The surface this binder covers is mostly loop, edged by helix, with charged side chains lying among prolines and aliphatic residues. It belongs to a RuvB C-terminal winged helix domain-containing protein from Thermoprotei, and the binder is an antibody Fv.

Target sequence: MPCRRSNPLDETGKAILKALNELNKPAGCKEIAEKAGLETRKVMGKIRSLLNNGFIERPEKGRYIITEKGRQAVA

Starting design: VH: QVQLVQSGAEVKKPGASVKVSCKAFGYTRIDAVIHWVRQAPGQGLEWVGWIYLFLGGDNYAQKFQGRVTMTRDTSISTAYMELSRLRSDDTAVYYCARAQHDTTSLPIWGQGTMVTVSS VL: DIQMTQSPSSVSASVGDRVTIACRASESIQDALNWYQQRPGKAPQLLIYAASNLQSGVPSRFSGSGSGTDFTLTINSLQPEDFATYYCQQDDKSPLTFGGGTKLEIK

Predicted structure:
């Protein structure tokens, strides 16, 4: 099935970045989802786009943390 | 293009602490993940942990938990690893390495810092 | 922790030979395996990441293969600068763990 390219900074993306900014530590998708008030699978579906565009970093598999670029995007 | 330059060799007695520095030169992002890996003479590589330069989050191998502290000073693009309560089997070359963004592989390594613990 | 087992621990070979080094993980790590070369007195250098991807600047005579638990580094047509120690390393799960190394010596 064809998929439309999504904006990394749509409402879901910004909610994830705000959650990570508040957590201020490496976090997995479940913890991000709880903080953001999102379903875990929505976080999982967005995380790759945020990573690829430099809004988050992945210091180890399954754990994500906000970058300077990500913090600026939700400031 | 990033180069990591580490502090010089150290000789310590058992029970002391050592703090090794790792300064990044060239194109440097403050949001780098720096790993520390050690190698005892004639032995293989052992992961110590990582630190995230931007926010200071870290993760240590269980073996070093309680003895290692990783810190950073982003104003001079420098990571630090401090190992306390040294013993003779901590004698090793300590490397810092910068992680690749999306694979967590280690493409960039410092030159290593020899730490010798002897009485 | 995931144990990484390399074999052989050492190998003697001649310039021009083809050499294969094996690495086995104690549980599946998918493709999360890296290979490093370390020359005497030097820091390790990344050769292969994610099982089969050649790092920029690494000669094409190096190749990696495998997935799951069994991985292989292959060096075609050995050159004098290839005599070094080789390490595999998994980055699927914390803590990161390395194989014990394979020393490649001139015959």
């Amino acid at each position: 099935m064809p998929c439309r390219r999504s904006n990394p900074l749509d409402e879901t993306g910004k909610a994830i970045l705000k959650a990570l900014n508040e957590l201020n530590k490496p976090a997995g998708c479940k913890e991000i989802a709880e903080k953001a008030g999102l379903e875990t699978r929505k976080v999982m579906g967005k995380i790759r786009s945020l990573l690829n565009n430099g809004f988050i970093e992945r210091p180890e598999k399954g754990r994500y943390i906000i970058t300077e670029k990500g913090r600026q995007a939700v400031a | 293009q990033v180069q990591l330059v580490q502090s010089g060799a150290e000789v310590k007695k058992p029970g002391a602490s050592v703090k090794v520095s790792c300064k990044a030169f060239g194109y440097t992002r403050i949001d780098a993940v720096i790993h520390w890996v050690r190698q005892a003479p004639g032995q293989g590589l052992e992961w110590v942990g990582w630190i995230y330069l931007f926010l200071g989050g870290d993760n240590y191998a269980q073996k070093f938990q309680g003895r290692v502290t990783m810190t950073r000073d982003t104003s001079i693009s420098t990571a630090y690893m401090e190992l306390s309560r040294l013993r003779s089997d901590d004698t090793a070359v300590y490397y810092c390495a910068r992680a690749q963004h999306d694979t967590t592989s280690l493409p960039i390594w410092g030159q290593g810092t020899m730490v010798t613990v002897s009485s | 922790d995931i144990q990484m087992t390399q074999s052989p621990s050492s190998v003697s070979a001649s310039v021009g030979d083809r050499v294969t080094i094996a690495c086995r993980a104690s549980e599946s790590i998918q493709d999360a395996l890296n290979w490093y070369q370390q020359r005497p007195g030097k820091a390790p250098q990344l050769l292969i990441y994610a099982a089969s991807n050649l790092q920029s600047g690494v000669p094409s005579r190096f190749s990696g293969s495998g997935s799951g638990t069994d991985f292989t580094l292959t060096i075609n047509s050995l050159q004098p600068e290839d005599f070094a120690t080789y390490y595999c390393q998994q980055d699927d799960k914390s803590p990161l763990t390395f194989g014990g190394g394979t020393k490649l010596e001139i015959k």

All structures here are computed, and every change in binding reflects a model's assessment of the interface rather than a measurement. Binder residues carry H: or L: for the heavy or light chain, and target residues have no prefix. Numbering runs sequentially along each chain, not by an antibody scheme.

At the start, CDR-H2 covers much of the site. H:Trp50 rests against Pro59 and, like H:Asn59, hydrogen-bonds to Glu60. H:Tyr52 and H:Leu55 meet Ile65, while H:Phe54 lies across Thr67, Glu68 and Arg71. CDR-H3 reaches Leu51, Glu57 and Arg58, and L:Asp92 pairs with Lys61. Each step modifies the running best, initially this design.

Step 1 puts leucine in place of H:Val33, methionine in place of H:Phe54 and asparagine in place of H:Leu55, and predicted affinity falls steeply. The original residues supply nonpolar contact with Pro59, Ile65 and the patch around Thr67. The variant cannot be placed reliably, so disrupted packing is only an inference, and the starting design stays.

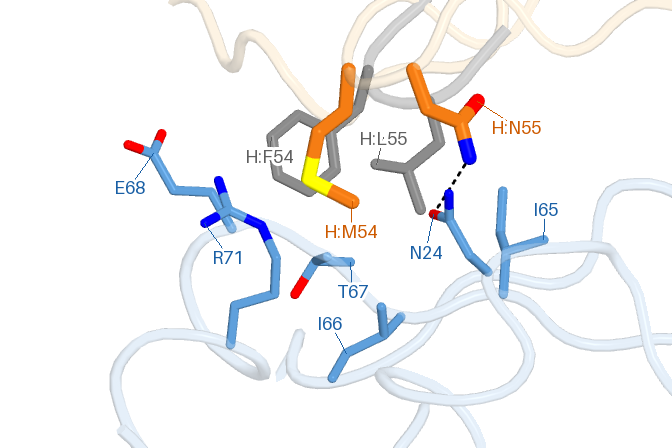
Methionine in place of H:Phe54 and asparagine in place of H:Leu55 near Ile65, Thr67, Glu68 and Arg71, with old side chains gray, new ones orange and target residues blue. The close-ups each come from a single predicted structure, whose polar contacts are dashed; the discussion ignores those that don't recur across predictions.

Step 2 tries isoleucine in place of H:Tyr52, leucine in place of L:Asp92 and asparagine in place of L:Ser94. Versus the running best, it is predicted to bind far worse. The tyrosine's hydrogen bond to the Ile66 backbone and the aspartate's salt bridge to Lys61 are beyond the chemistry of their replacements, while the serine only grazes Glu60. No dependable structure emerges to apportion the loss.

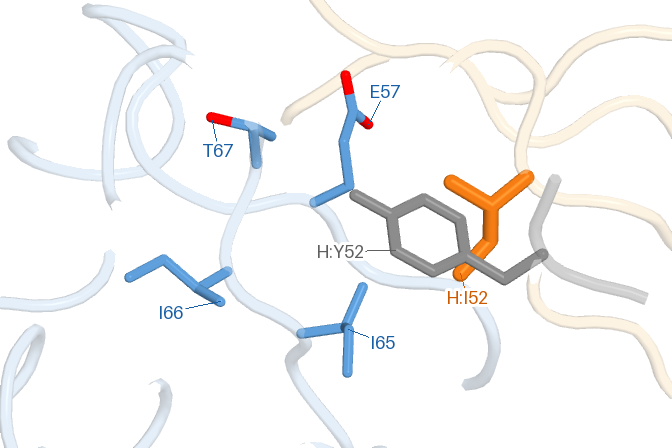
Isoleucine in place of H:Tyr52, beside Glu57, Ile65 and Ile66.

Carrying glycine in place of H:Asp102 in step 3, the binder forms a modelled interaction far stronger than that of the running best. The backbone here, already hydrogen-bonded to Arg58, now bonds to Glu57 too. Elsewhere, H:Asp31 gains a hydrogen bond to the Glu68 backbone and H:Val33 meets Glu57. Glycine's flexibility probably lets the loop fit more closely, and removing a negative charge near Glu57 may also help. This variant becomes the running best.

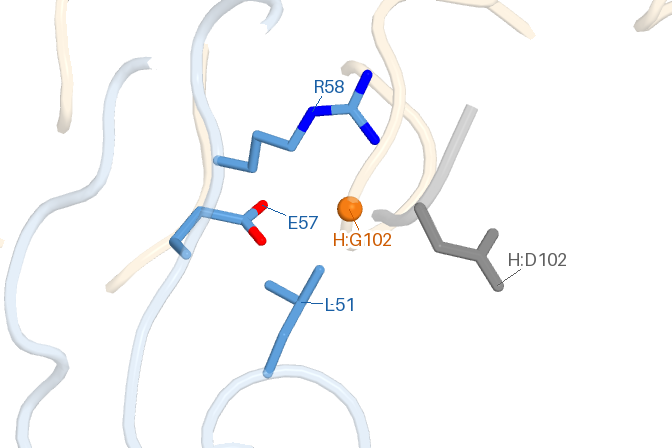
Glycine in place of H:Asp102, with Leu51, Glu57 and Arg58.

In step 4, the variant with glycine in place of H:Asp31 and threonine in place of L:Ser94 seems, by prediction, to bind about as strongly as the running best. The aspartate's contacts with Thr67 and Glu68 go, while threonine sits more fully against Glu60 than serine does. Either both effects are small or they cancel, and neither substitution is kept.

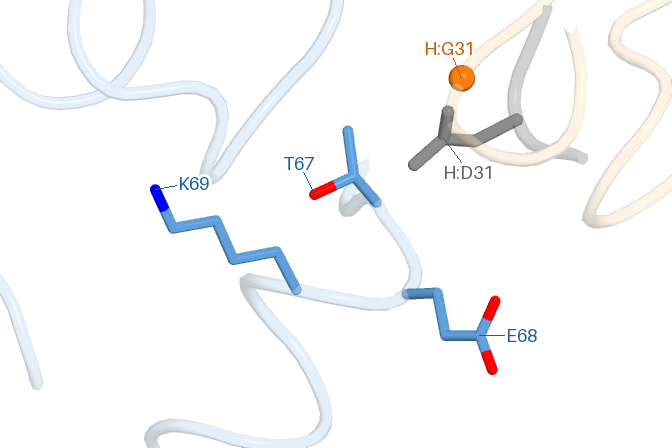
Glycine in place of H:Asp31, near Thr67, Glu68 and Lys69.

Where step 5 puts aspartate in place of both L:Gln30 and L:Ala32, computed affinity climbs. The glutamine only brushes Lys61 and the alanine has no lasting contact, whereas each aspartate forms a salt bridge with that lysine. Together with L:Asp92, they give its positive charge an acidic surround, a likely source of the gain. Both are carried forward, their separate shares unknown.

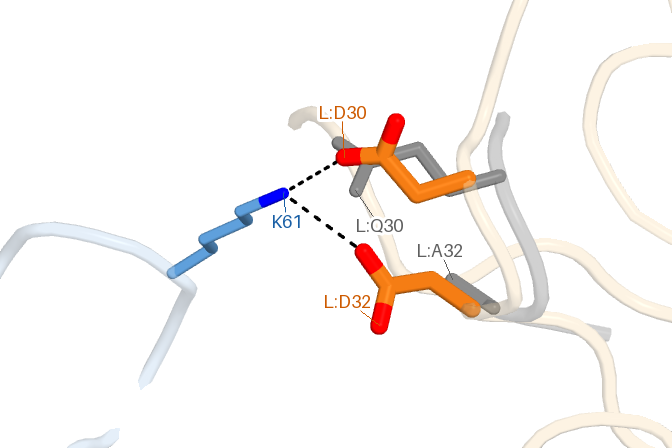
Aspartate in place of both L:Gln30 and L:Ala32, around Lys61.

Step 6 brings phenylalanine in place of H:Val33 and glutamate in place of L:Ser94. Against the running best, the pair is expected to bind much worse. The ring keeps valine's contacts with Glu57 and Pro59 and adds Ile65, but the glutamate presses a like charge against Glu60. H:Trp50 loses its hold on Glu60, and H:Tyr52 leaves Glu57. Repulsion, crowding or both could be responsible.

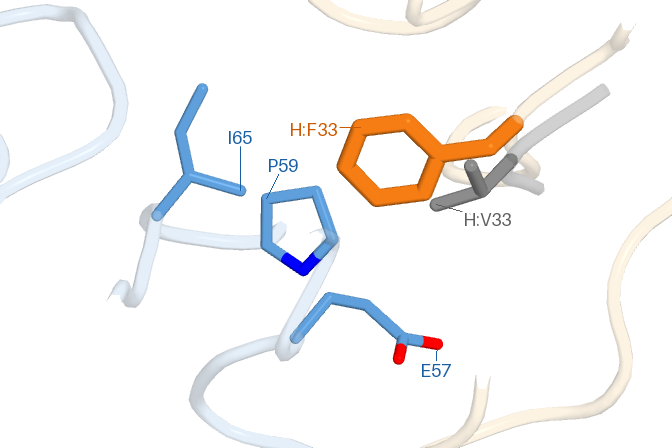
Phenylalanine in place of H:Val33, among Glu57, Pro59 and Ile65.

With glutamine in place of H:Asn59 and aspartate in place of L:Ser94, the binder of step 7 forms a predicted interaction far weaker than that of the running best. Both positions face Glu60, to which the asparagine hydrogen-bonds. The new contacts are uncertain, but a longer amide may misalign that bond, and another acid may repel the glutamate.

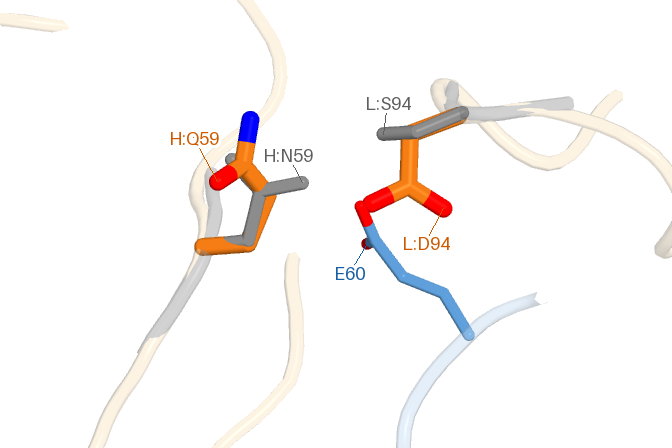
Glutamine in place of H:Asn59 and aspartate in place of L:Ser94 near Glu60, overlaid on the earlier design's pose.

Step 8 combines valine in place of H:Gly57, threonine in place of H:Asp58 and phenylalanine in place of L:Leu96. In the model, this variant appears to bind more strongly than the running best. None of the old residues touches the target consistently. Now the valine nestles against Pro26 and Ile65 and the phenylalanine against Glu60, though the threonine stays clear and H:Val33 loses contact with Glu57. Added packing plausibly explains the gain, and all three are carried forward together.

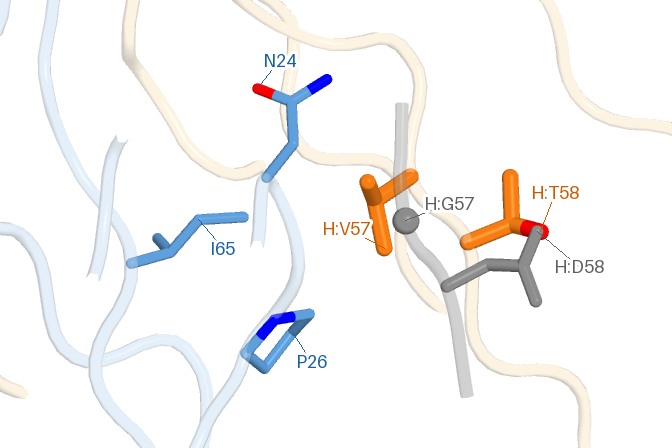
Valine in place of H:Gly57 and threonine in place of H:Asp58, with Asn24, Pro26 and Ile65.

When step 9 puts serine in place of H:Asp31, glycine in place of H:Leu55 and serine in place of H:Gly102, predicted affinity drops sharply. H:Ser31 trades contact with Thr67 for a hydrogen bond to Glu57. However, the leucine's packing against Asn24 and Ile65 disappears, as do the backbone bonds from H:Gly102 to Glu57 and Arg58 and the bond from H:His101 to Glu57. New contacts elsewhere apparently cannot compensate.

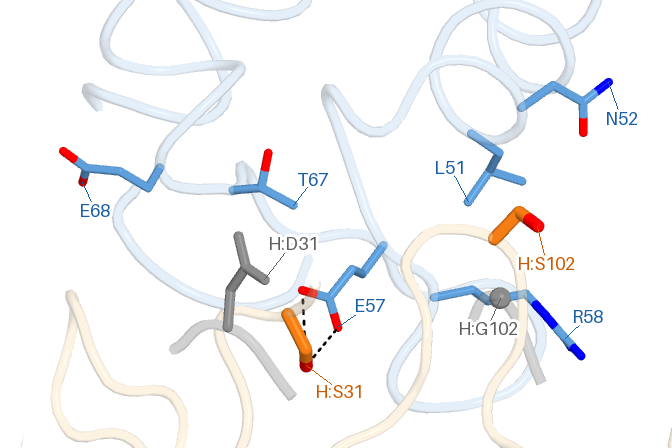
Serine in place of both H:Gly102 and H:Asp31, with Leu51, Glu57, Arg58 and Thr67.

Compared with the running best, step 10's glutamine in place of H:Tyr52 with serine in place of H:Phe54 is computed to bind far worse. Glutamine keeps the Ile65 contact and the bond to the Ile66 backbone, but no longer leans on Glu57. Serine scarcely reaches the patch that phenylalanine covers, and H:Leu55 and H:Val57 come away from Ile65. Preserving a hydrogen bond, it appears, does not make up for lost aromatic surface.

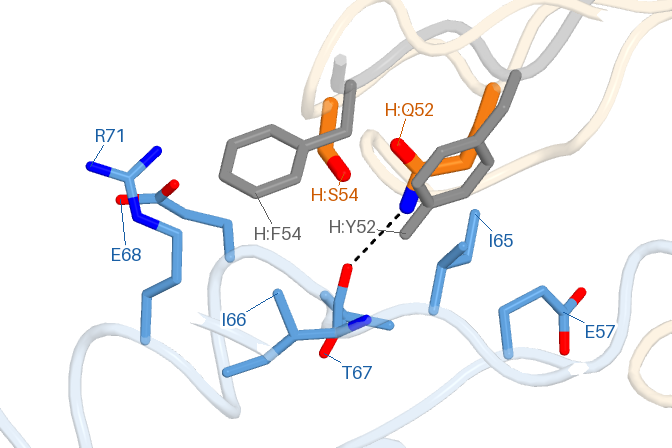
Glutamine in place of H:Tyr52 and serine in place of H:Phe54, with Glu57, Ile65, Ile66, Thr67, Glu68 and Arg71.

Carrying serine in place of L:Asp92 in step 11, the binder forms a predicted interaction that roughly matches that of the running best. A salt bridge to Lys61 dwindles to a glancing contact, but L:Asp30 and L:Asp32 presumably suffice as partners for the lysine. The aspartate is retained.

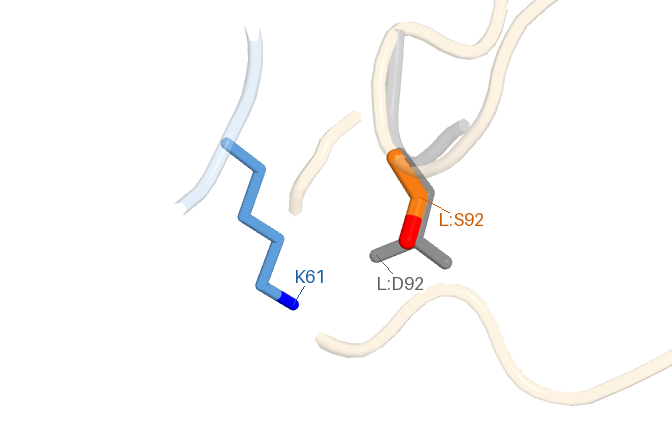
Serine in place of L:Asp92, next to Lys61.

With lysine in place of L:Asp92, the step 12 variant also seems to bind about as strongly as the running best in the model. The salt bridge goes again, and the new lysine hardly meets Lys61. A flexible side chain can hold its charge at a distance, which may be why the reversal is tolerated. It is not adopted.

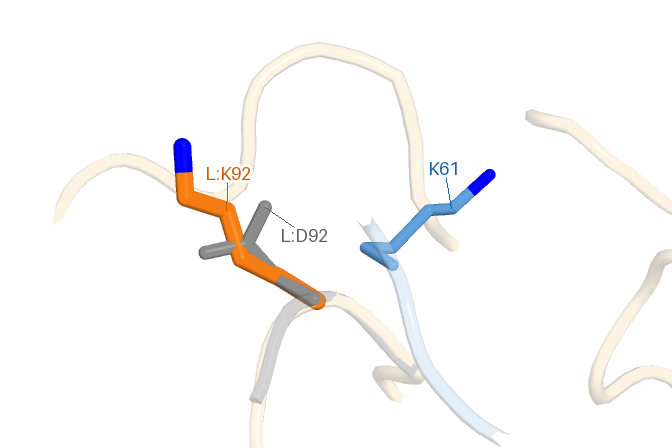
Lysine in place of L:Asp92, next to Lys61.

Where step 13 puts glycine in place of H:Ala32, expected affinity is preserved. Neither residue makes persistent contact with the target, so the methyl group appears dispensable. The running best is unchanged.

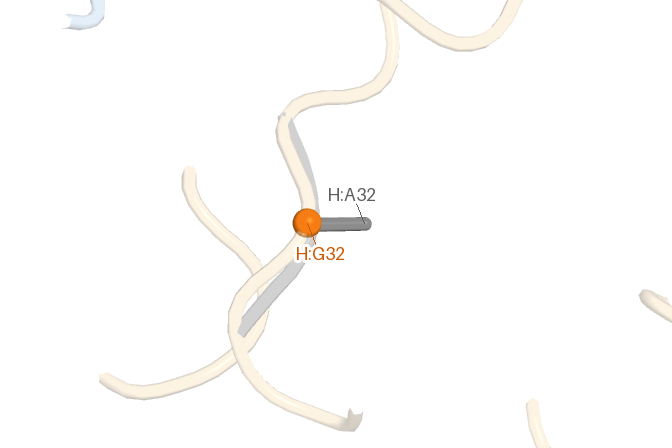
Glycine in place of H:Ala32, with no target residue near enough to draw.

Step 14 introduces lysine in place of H:Phe54, glutamate in place of H:Gly102 and lysine in place of L:Phe96. Versus the running best, predicted binding is far worse. Charges replace the rings lying against the Thr67 patch and Glu60, and an acid returns near Glu57. Any of these could be costly, but there is no trustworthy bound arrangement to inspect.

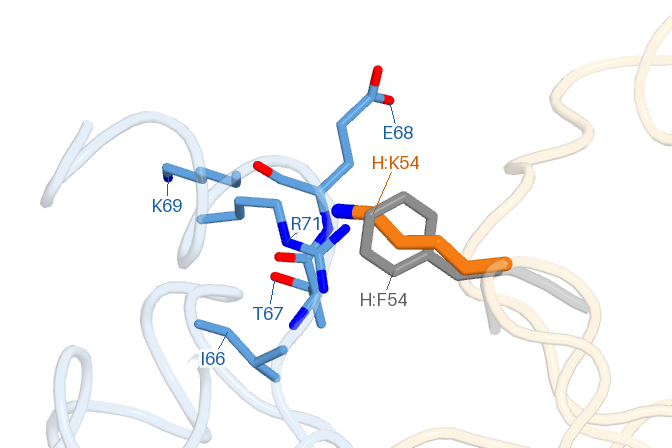
Lysine in place of H:Phe54 near Thr67, Glu68 and Arg71, overlaid on the earlier design's pose.

Bearing glutamate in place of L:Asp92 and tryptophan in place of L:Phe96, the binder of step 15 forms a computed interaction on a par with that of the running best. Glutamate keeps the salt bridge and also lies against Lys61, while tryptophan covers Glu60 as phenylalanine does. Larger residues of similar chemistry seem to add nothing, and neither is kept.

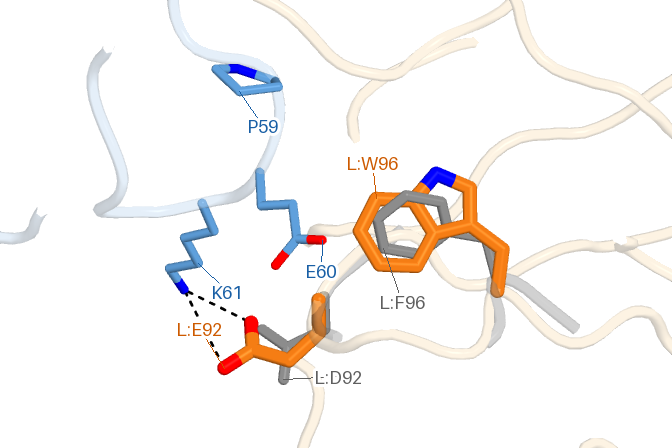
Tryptophan in place of L:Phe96 and glutamate in place of L:Asp92, with Pro59, Glu60 and Lys61.

Step 16 has arginine in place of H:Ile30, isoleucine in place of H:Trp50 and tryptophan in place of H:Gly102. Prediction suggests that it binds much less strongly than the running best. The isoleucine touching Glu68 and the indole engaging Pro59 and Glu60 are removed, and bulk arrives where the backbone approaches Glu57 and Arg58. The model settles on no clear placement, so lost packing and crowding remain conjectures.

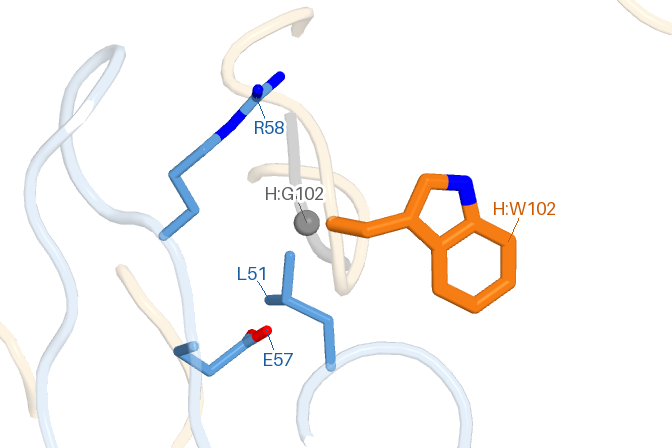
Tryptophan in place of H:Gly102, with Leu51, Glu57 and Arg58.

The best design overall is that of step 8, which has a confidently modelled interface and is predicted to bind far better than the start. It differs from the start by H:Val57, H:Thr58, H:Gly102, L:Asp30, L:Asp32 and L:Phe96.

Final design: VH: QVQLVQSGAEVKKPGASVKVSCKAFGYTRIDAVIHWVRQAPGQGLEWVGWIYLFLGVTNYAQKFQGRVTMTRDTSISTAYMELSRLRSDDTAVYYCARAQHGTTSLPIWGQGTMVTVSS VL: DIQMTQSPSSVSASVGDRVTIACRASESIDDDLNWYQQRPGKAPQLLIYAASNLQSGVPSRFSGSGSGTDFTLTINSLQPEDFATYYCQQDDKSPFTFGGGTKLEIK

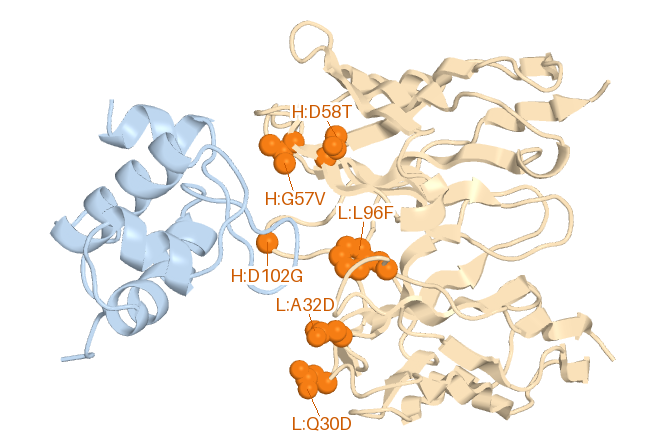
The whole final complex, with the target pale blue, the binder pale orange and side chains that differ from the start as orange spheres.

For this target, the predictions favor a heavy chain that lays aromatic and aliphatic side chains over the loops: H:Trp50 at Pro59 and Glu60, H:Tyr52, H:Leu55 and H:Val57 around Ile65, and H:Phe54 across Thr67, Glu68 and Arg71. At Glu57 and Arg58 they favor backbone hydrogen bonds from H:Gly102, the only gain traced to a single substitution, with H:His101 alongside. Glu60 is served by neutral partners, including H:Asn59 and the ring of L:Phe96. Lys61 suits the acids L:Asp30 and L:Asp32, and with those present L:Asp92 can vary.

The predictions argue against stripping large hydrophobic side chains from CDR-H2, enlarging H:Val33, or putting an acid in place of L:Ser94 beside Glu60, though each of these warnings rests on combined substitutions. They also favor leaving H:Gly102 without a side chain.